A minibinder against the YprB ribonuclease H-like domain, one mutant at a time

The target is a bacterial YprB ribonuclease H-like domain-containing protein, and the sequence below may be only one domain of it. The binder is a 65-residue helical minibinder. Every structure and every effect on binding described here comes from computation, not from a bench experiment, so whether any of these designs really binds is unknown.

Target sequence: MYLDIETTGLSPTRSQITTIVWWSAAQGWGHWIAGRHAPQQFCEAWQASSELITYNGKRFDEPFLVEHFGVEKHSDHIDLCQVGRKQGLRGGLKTICENLQIHSPAYLNQASGRDAVFLWRRYQREGNALWLKRLLHYNAWDVVMTYRLHQILQNEPIEAIEQTMPFERA

Starting binder: QVTEEDYDQLITQFEKANRIKNPKAEKKLDKKLSKLLKAAPKLSSKDFKKALSKIAKEVKKALKQ

Predicted structure:
């Protein structure tokens, strides 16, 4: 299971999870939205997964999920930030993917319009679907890029998993 | 029709307007951007860009104060 969360801040005890997006070959795409979805679908996907693959998720995503969803720490968590460091890779997911020539749409490289805290705050303030759609779309692309990085590091073929995502930009 | 790139530019102006220090100017320009967002499904890309460019000039001016 490939997974990425969005939050209101960096501290699991002072901040909330706003969205979760995940993908697996067995189940396809799943997502959770705060105030809209019950936790059960996510918790079932978590428990059913044999591997959890994240970028920096041992330090960020998993502490949030344990704190807010009460899931147990995953038995087989592969953190690609840690795996990459052992192979001499440095920087964030975006930088590493650029350096490895892992393709993504050019709009994902924009400096503005992608702040998850800002997008969620706009959604809560106005309720316009644009804000939530953009938040989920960028959340899902981080999952795609985590998947692609994992395939590159394993020397495995990359499938176009983004073609089936239910997360349009607008 | 308003394009994905047009929406990207609108979101950028919302982010810039959020950094305006004067609370009255921030609220005024946020309201203008919100009205443009509501109108977007009924506008051409040309008309949207024109309206957004006008608001963007006001945002830029307000950020310098």
């Amino acid at each position: 299971m490939y997974l990425d969360i969005e939050t209101t801040g960096l501290s699991p005890t002072r901040s909330q999870i706003t969205t979760i997006v995940w993908w697996s070959a067995a189940q396809g795409w799943g997502h959770w939205i705060a105030g809209r979805h019950a936790p059960q679908q996510f918790c079932e996907a978590w428990q059913a997964s044999s591997e959890l693959i994240t970028y920096n998720g041992k330090r960020f995503d998993e502490p949030f999920l344990v704190e807010h969803f009460g899931v147990e720490k995953h038995s087989d968590h592969i953190d690609l930030c840690q795996v990459g460091r052992k192979q001499g890779l440095r920087g964030g997911l975006k930088t590493i993917c650029e350096n490895l020539q892992i393709h993504s749409p050019a709009y994902l490289n924009q400096a503005s319009g992608r702040d998850a805290v800002f997008l969620w705050r706009r959604y809560q303030r106005e309720g316009n679907a644009l804000w939530l759609k953009r938040l989920l779309h960028y959340n899902a692309w981080d999952v795609v890029m985590t998947y692609r990085l994992h395939q590159i590091l394993q020397n495995e073929p990359i499938e176009a998993i983004e073609q089936t995502m239910p997360f349009e930009r607008a | 029709q308003v394009t994905e790139e047009d929406y990207d530019q609108l979101i950028t102006q919302f982010e810039k307007a959020n950094r305006i220090k004067n609370p009255k100017a921030e609220k005024k320009l946020d309201k203008k951007l919100s009205k443009l967002l509501k109108a977007a499904p009924k506008l051409s890309s040309k008309d949207f860009k024109k309206a957004l460019s006008k608001i963007a000039k006001e945002v830029k001016k307000a950020l310098k104060q």

The starting design lays its first two helices against a mostly helical patch of the target. On helix 1, binder I11 and F14 supply the greasy contacts: I11 packs against target L130 and W131, F14 against target F118 and W131. Polar residues surround them. Binder E4 and D8 form salt bridges with target R134, T12 hydrogen-bonds to target S112, and E15 hydrogen-bonds to the backbone of target G113. From helix 2, binder D30 pairs with target R122 and R125, S34 hydrogen-bonds to target E126, and L37 packs on target L130 and W131. The binder's third helix has no listed contact.

The first mutant is E15->K/S34->A. In the starting design, binder E15 packs on target S112 and F118 and bonds to the backbone of G113, while binder S34 hydrogen-bonds to target E126. The pair is predicted to diminish binding by a large margin, so the start remains the best design so far. The model no longer settles on a placement for the binder. One replacement reverses a charge and the other removes a hydroxyl, and nothing here separates their effects.

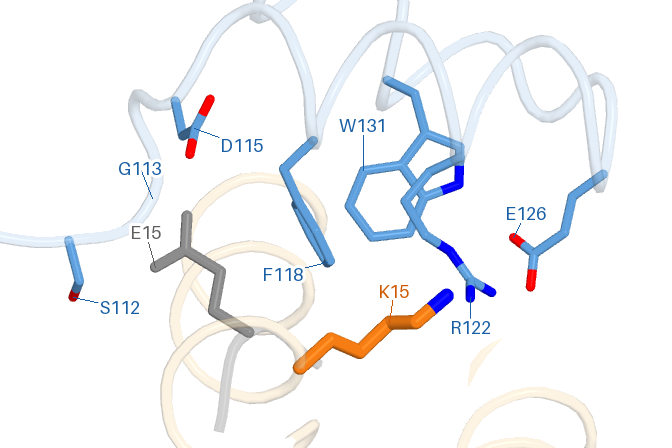
Binder E15->K laid onto the earlier design's pose, with the old side chain gray, the new one orange and target residues S112, G113, D115, F118, R122, E126 and W131 blue. Throughout, dashed lines are the polar contacts of just the one model drawn; the text goes by what most predictions agree on, which may be fewer bonds.

Next comes T12->N, on the same starting design. Binder T12 sits mid-helix 1, where it hydrogen-bonds to target S112. The replacement is predicted to diminish binding, plainly though not drastically, and is not kept. No reliable pose emerges, so there are no new contacts to read. Asparagine can still hydrogen-bond, so its bulkier amide may simply suit this spot less well than threonine's small side chain.

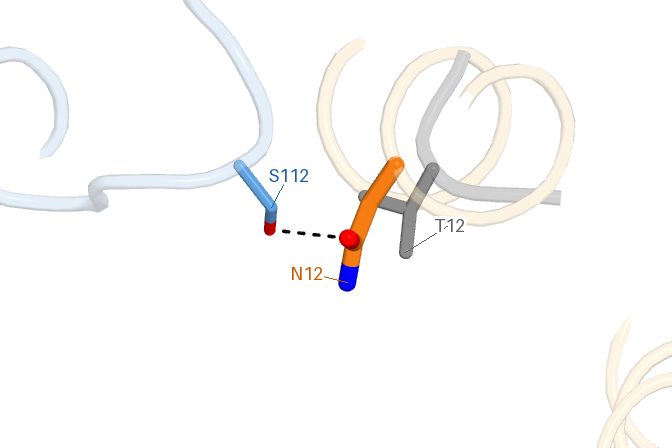
Close-up of binder T12->N with target S112.

The third mutant is F14->V/L37->F. Binder F14 packs on target F118, R122 and W131; binder L37, on helix 2, packs on target N128, L130 and W131. Together the replacements are predicted to diminish binding, again plainly, and the start stands. The docking becomes uncertain. Valine gives up the ring and much of the bulk at 14, which may leave the contact underfilled, but the change at 37 could be equally to blame.

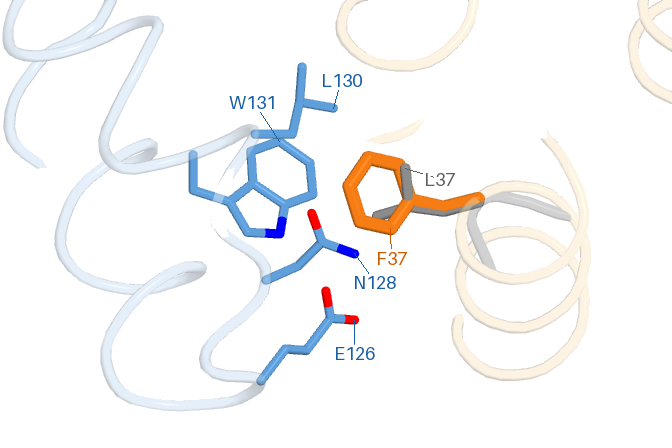
Binder L37->F laid onto the earlier design's pose, with target E126, N128, L130 and W131.

E15->L tests binder position 15 alone. The glutamate still has its packing on target S112 and F118 and its bond to the G113 backbone. Leucine here is predicted to diminish binding greatly, and the starting design is retained. The model finds no dependable arrangement. Leucine could pack on F118 but cannot make a side-chain hydrogen bond, and losing that bond is a reasonable suspect.

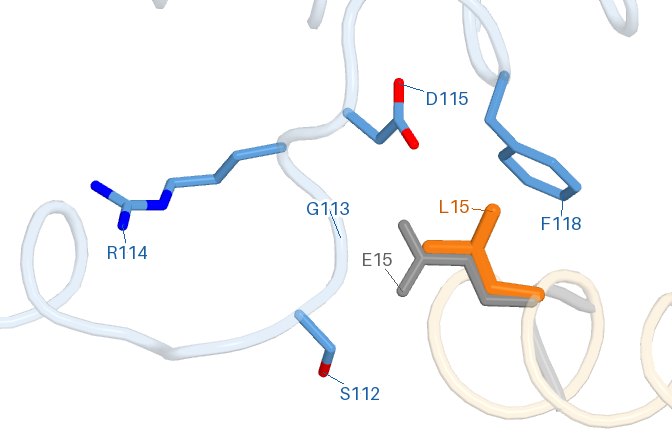
Binder E15->L laid onto the earlier design's pose, with target S112, G113, R114, D115 and F118.

E26->W moves to helix 2, at the rim of the interface, where binder E26 only just reaches target R125. A large drop in binding is predicted, and the mutant is set aside. The binder's position is no longer well defined. Tryptophan swaps a charge near an arginine for a large greasy ring at a place with little to pack against, which is the likeliest problem.

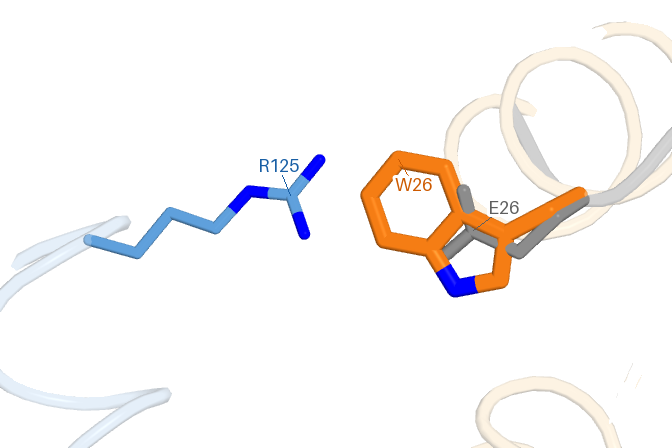
Binder E26->W laid onto the earlier design's pose, with target R125.

Y7->E returns to helix 1, where binder Y7 packs on target L130 and A170. This replacement is predicted to boost binding by a large margin, and the Y7->E mutant becomes the best design so far. The binder shifts on the target. E7 keeps a contact with L130 but loses A170; binder E4 loses its bonds to R134, while D8, through its backbone, and T12 now hydrogen-bond to that arginine. Binder E15 ends up near target D115, a like charge. These contacts are a mix of gains and losses and don't explain so large a gain.

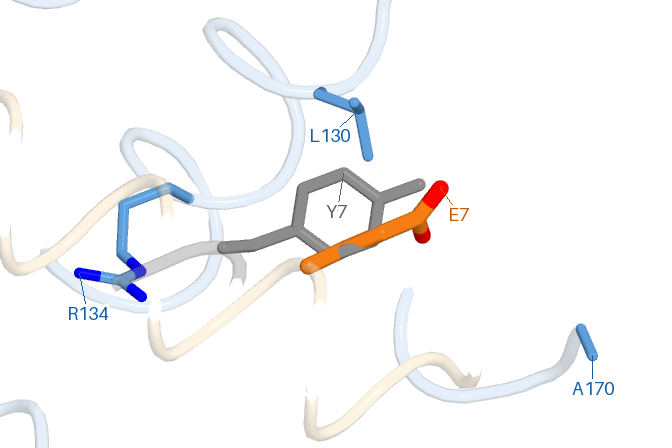
Close-up of binder Y7->E with target L130, R134 and A170.

N18->Q is built on that design. Binder N18 packs on target F118, and glutamine adds one carbon to the same amide. The result is predicted to diminish binding strongly, so N18 stays. Oddly, Q18 gains contacts: it packs on target R114 as well as F118 and hydrogen-bonds to target D115. The whole pose shifts, though, and the extra length may be what disturbs the fit. More contacts at one residue don't guarantee a better interface.

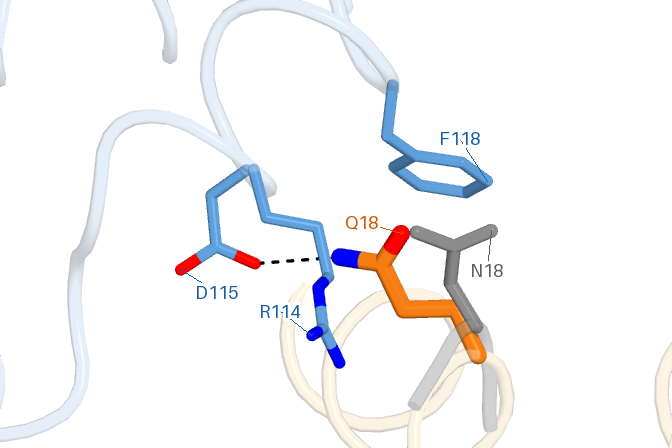
Close-up of binder N18->Q with target R114, D115 and F118.

R19->A takes on the neighboring arginine. Binder R19 forms a salt bridge with target D115 and hydrogen-bonds to the backbone of target Q110. Cutting it back to alanine is predicted to diminish binding severely, and the mutant is dropped. The predicted docking falls apart. Alanine has neither the charge nor the reach to replace those two contacts, which probably accounts for the loss.

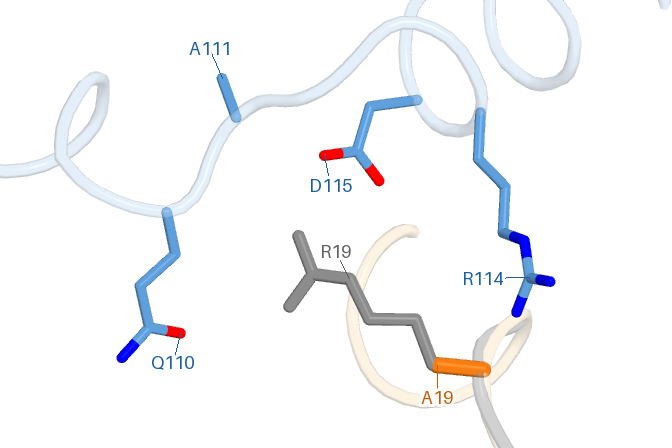
Binder R19->A laid onto the earlier design's pose, with target Q110, A111, R114 and D115.

I11->V/S45->K combines a slight trim in the interface with a new charge on helix 3. Binder I11 packs on target L130, W131 and R134; binder S45 has no steady target contact. The pair is predicted to diminish binding by a wide margin, leaving Y7->E in front. No trustworthy pose is left to inspect. The contacts don't say which replacement is responsible.

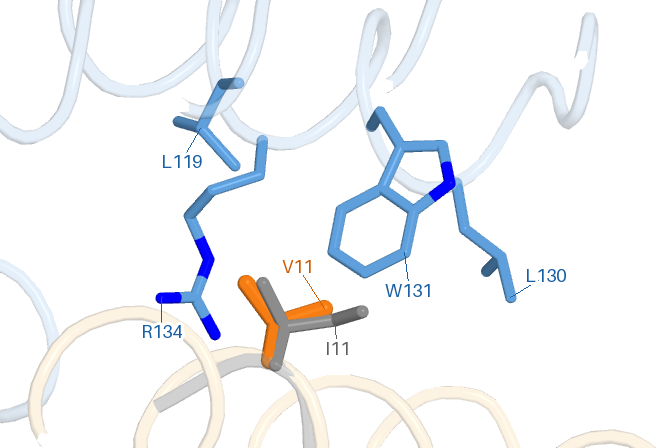
Binder I11->V laid onto the earlier design's pose, with target L119, L130, W131 and R134.

F14->L isolates the phenylalanine position. Binder F14 is still packed on target F118, R122 and W131. Leucine is predicted to diminish binding heavily, and F14 is retained. The model cannot place this mutant with confidence. Leucine is greasy too, so what is missing is probably the flat aromatic ring among the target's own F118 and W131.

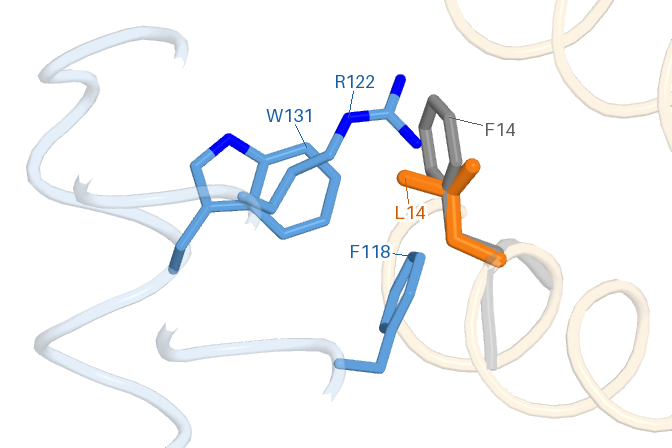
Binder F14->L laid onto the earlier design's pose, with target F118, R122 and W131.

T12->Q revisits binder position 12, where the threonine now hydrogen-bonds to target R134 rather than S112. With glutamine, binding is predicted to fall sharply, and the replacement is rejected. Again the pose is not resolved. As with asparagine, the new side chain can hydrogen-bond but is bulkier than threonine, so size looks like the more probable obstacle.

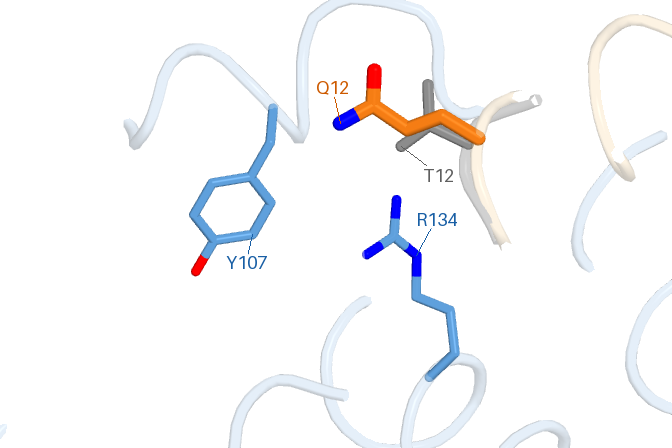
Close-up of binder T12->Q with target Y107 and R134.

I11->V/Q13->A brings valine back at 11 with a different partner. Binder I11 packs on target L130, W131 and R134, while binder Q13 has no steady contact with the target. This pair is predicted to boost binding, a plain gain, and both replacements are carried forward with Y7->E. V11 keeps all three of the isoleucine's contacts, and A13 still touches nothing. Binder E15 no longer packs on target D115. The smaller valine is evidently tolerated here, but the contacts don't show which replacement brings the gain.

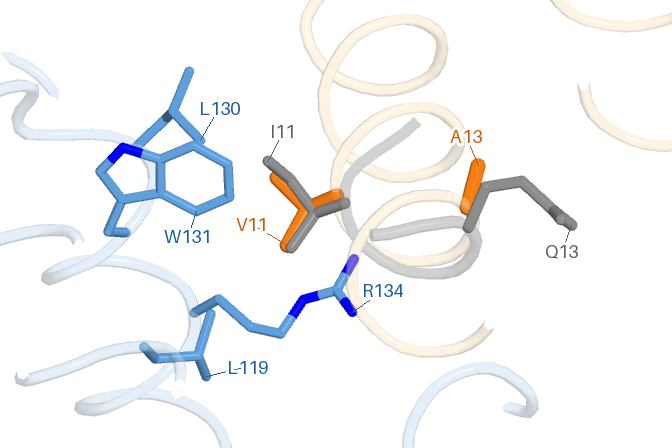
Close-up of binder I11->V and Q13->A with target L119, L130, W131 and R134.

R19->I puts a greasy side chain where binder R19 bridges to target D115 and bonds to the Q110 backbone. It is predicted to diminish binding by a large amount, and the arginine stays. I19 packs on target R114 instead. Elsewhere, binder N18 loses a backbone hydrogen bond to R114, and E4 trades a salt bridge with target K133 for a like-charge approach to E168. Isoleucine has bulk but no charge to offer D115, a likely reason for the loss.

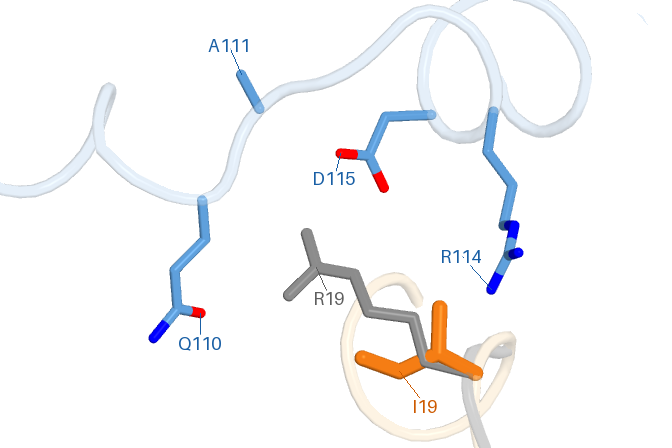
Close-up of binder R19->I with target Q110, A111, R114 and D115.

R19->N tries a short polar side chain against the same two partners, target D115 and the Q110 backbone. A severe loss of binding is predicted, and the best design so far is unchanged. The complex has no settled pose. Asparagine is polar but shorter and uncharged, so it cannot form the salt bridge.

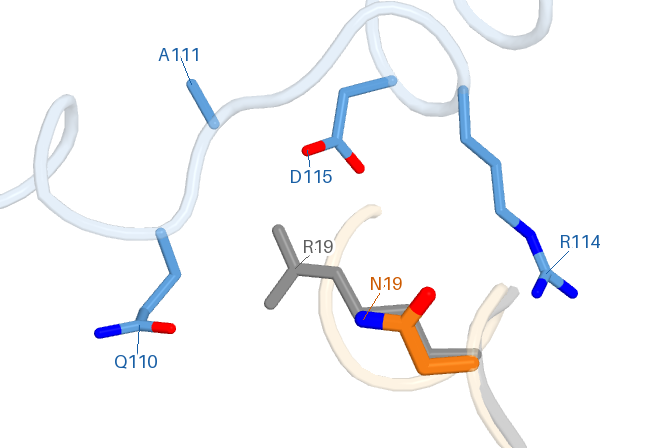
Binder R19->N laid onto the earlier design's pose, with target Q110, A111, R114 and D115.

E4->R reverses the charge near the start of helix 1, where binder E4 forms a salt bridge with target K133. The mutant is predicted to diminish binding strongly and goes no further. Its placement is left unclear. An arginine facing K133 would swap attraction for repulsion, which fits the outcome.

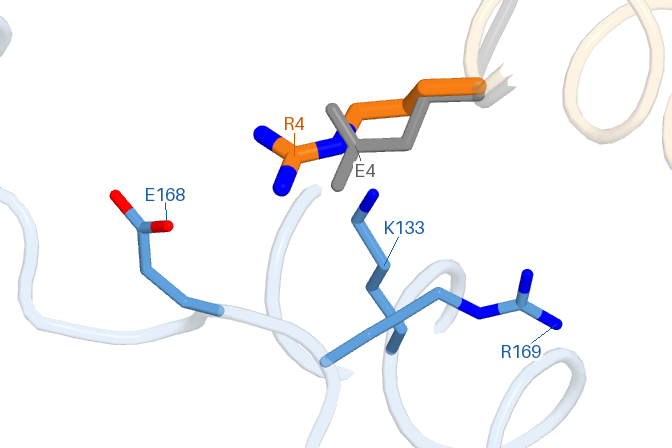
Binder E4->R laid onto the earlier design's pose, with target K133, E168 and R169.

E15->L is tried again, now in the changed background. Here binder E15 packs on target F118 and Y138, forms a salt bridge with R134 and hydrogen-bonds to Y138, but also sits close to the like-charged D115. This time leucine is predicted to boost binding, a plain improvement, and it joins the best design so far. L15 packs on target D115, F118 and L119. Losing the repulsion from D115 while gaining greasy contact may outweigh the lost polar bonds. The same replacement fared badly in the starting pose, so its value depends on context.

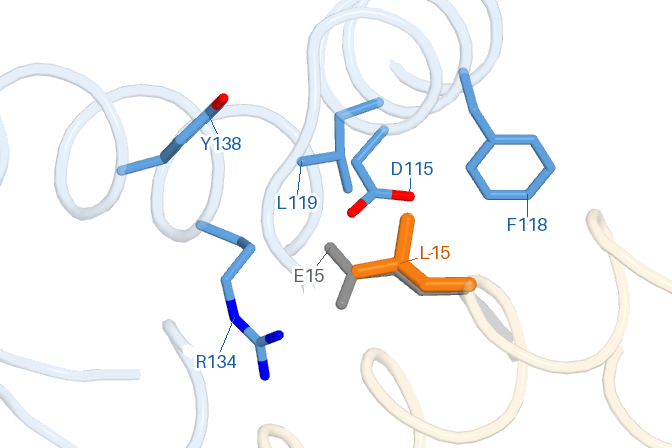
Close-up of binder E15->L with target D115, F118, L119, R134 and Y138.

K61->A changes a helix 3 lysine with no steady target contact. Binding is predicted to stay about the same, and K61 is kept. A61 touches nothing either, though binder L15 picks up packing on target Y138. A neutral result is unsurprising for a residue away from the interface.

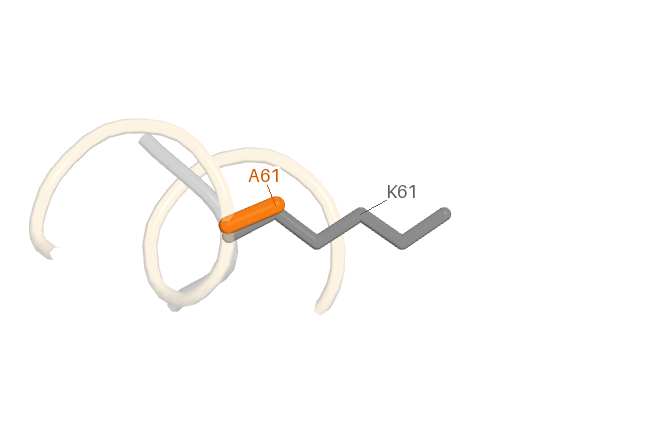
Close-up of binder K61->A, with no target residue close enough to be drawn.

R19->Q/D30->E alters two charged positions. Binder R19 holds target D115 and hydrogen-bonds to Q110, through both its backbone and its side chain; binder D30 forms a salt bridge with target R122. Together the replacements are predicted to diminish binding greatly, and neither is adopted. The pose is lost. Glutamine's missing charge at 19 is a plausible cause, but the longer acid at 30 can't be cleared.

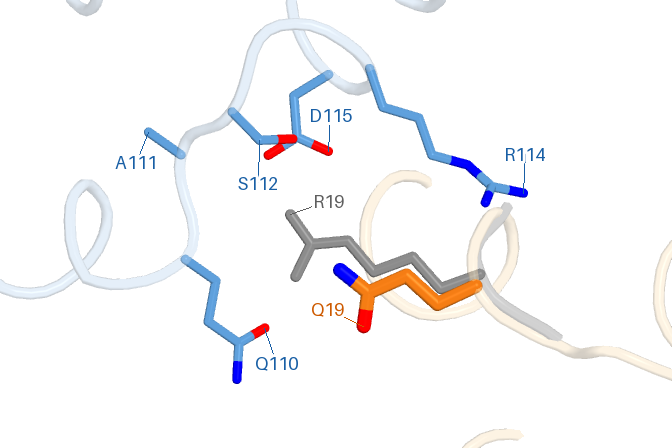
Binder R19->Q laid onto the earlier design's pose, with target Q110, A111, S112, R114 and D115.

D8->M replaces a charged residue on helix 1. Binder D8 forms a salt bridge with target R169, and its backbone hydrogen-bonds to R134. The predicted effect on binding is a wash, so D8 remains. M8 keeps the backbone bond and packs on target K133 and R134. E7 regains L130, while R19 loses its bond to the Q110 side chain and L37 its packing on L130. Greasy packing seems to make up for the lost salt bridge.

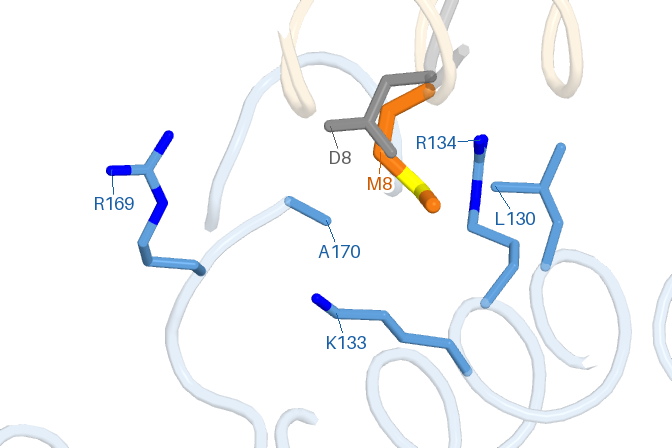
Close-up of binder D8->M with target L130, K133, R134, R169 and A170.

That was the last mutant. The best design overall is the start plus Y7->E, I11->V, Q13->A and E15->L, and it is predicted to bind far better than the start.

Final binder: QVTEEDEDQLVTAFLKANRIKNPKAEKKLDKKLSKLLKAAPKLSSKDFKKALSKIAKEVKKALKQ

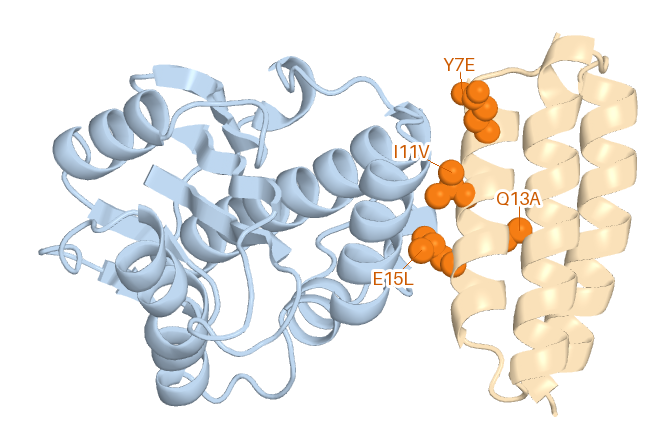
The whole final complex, target pale blue and binder pale orange, with the side chains that differ from the start as orange spheres.

What do the predictions favor against this target? Mainly a well-fitted helix 1. At binder position 14, keep phenylalanine for target F118, R122 and W131; leucine alone fails, and valine fails alongside another change. At 19, keep arginine for target D115 and Q110: alanine, isoleucine and asparagine all fail, as does glutamine in a pair. At 12, favor small threonine over the bulkier amides. At 18, asparagine beats glutamine. At 4, avoid a positive charge near target K133.

Position 11 wants a greasy side chain against target L130 and W131, and valine can serve, though its two trials came with different partners and opposite outcomes. Position 15 depends on the pose: leucine suits the final one beside F118 and L119, but not the starting one, and lysine failed there in a pair. Glutamate at 7 is strongly favored for reasons the contacts leave open. Position 8 accepts either aspartate or methionine.

On helix 2, D30, S34 and L37 face target R122 and L130, but they were changed only in pairs, so their individual worth is unsettled. Avoid tryptophan at 26. Position 61, away from the interface, offers little to gain.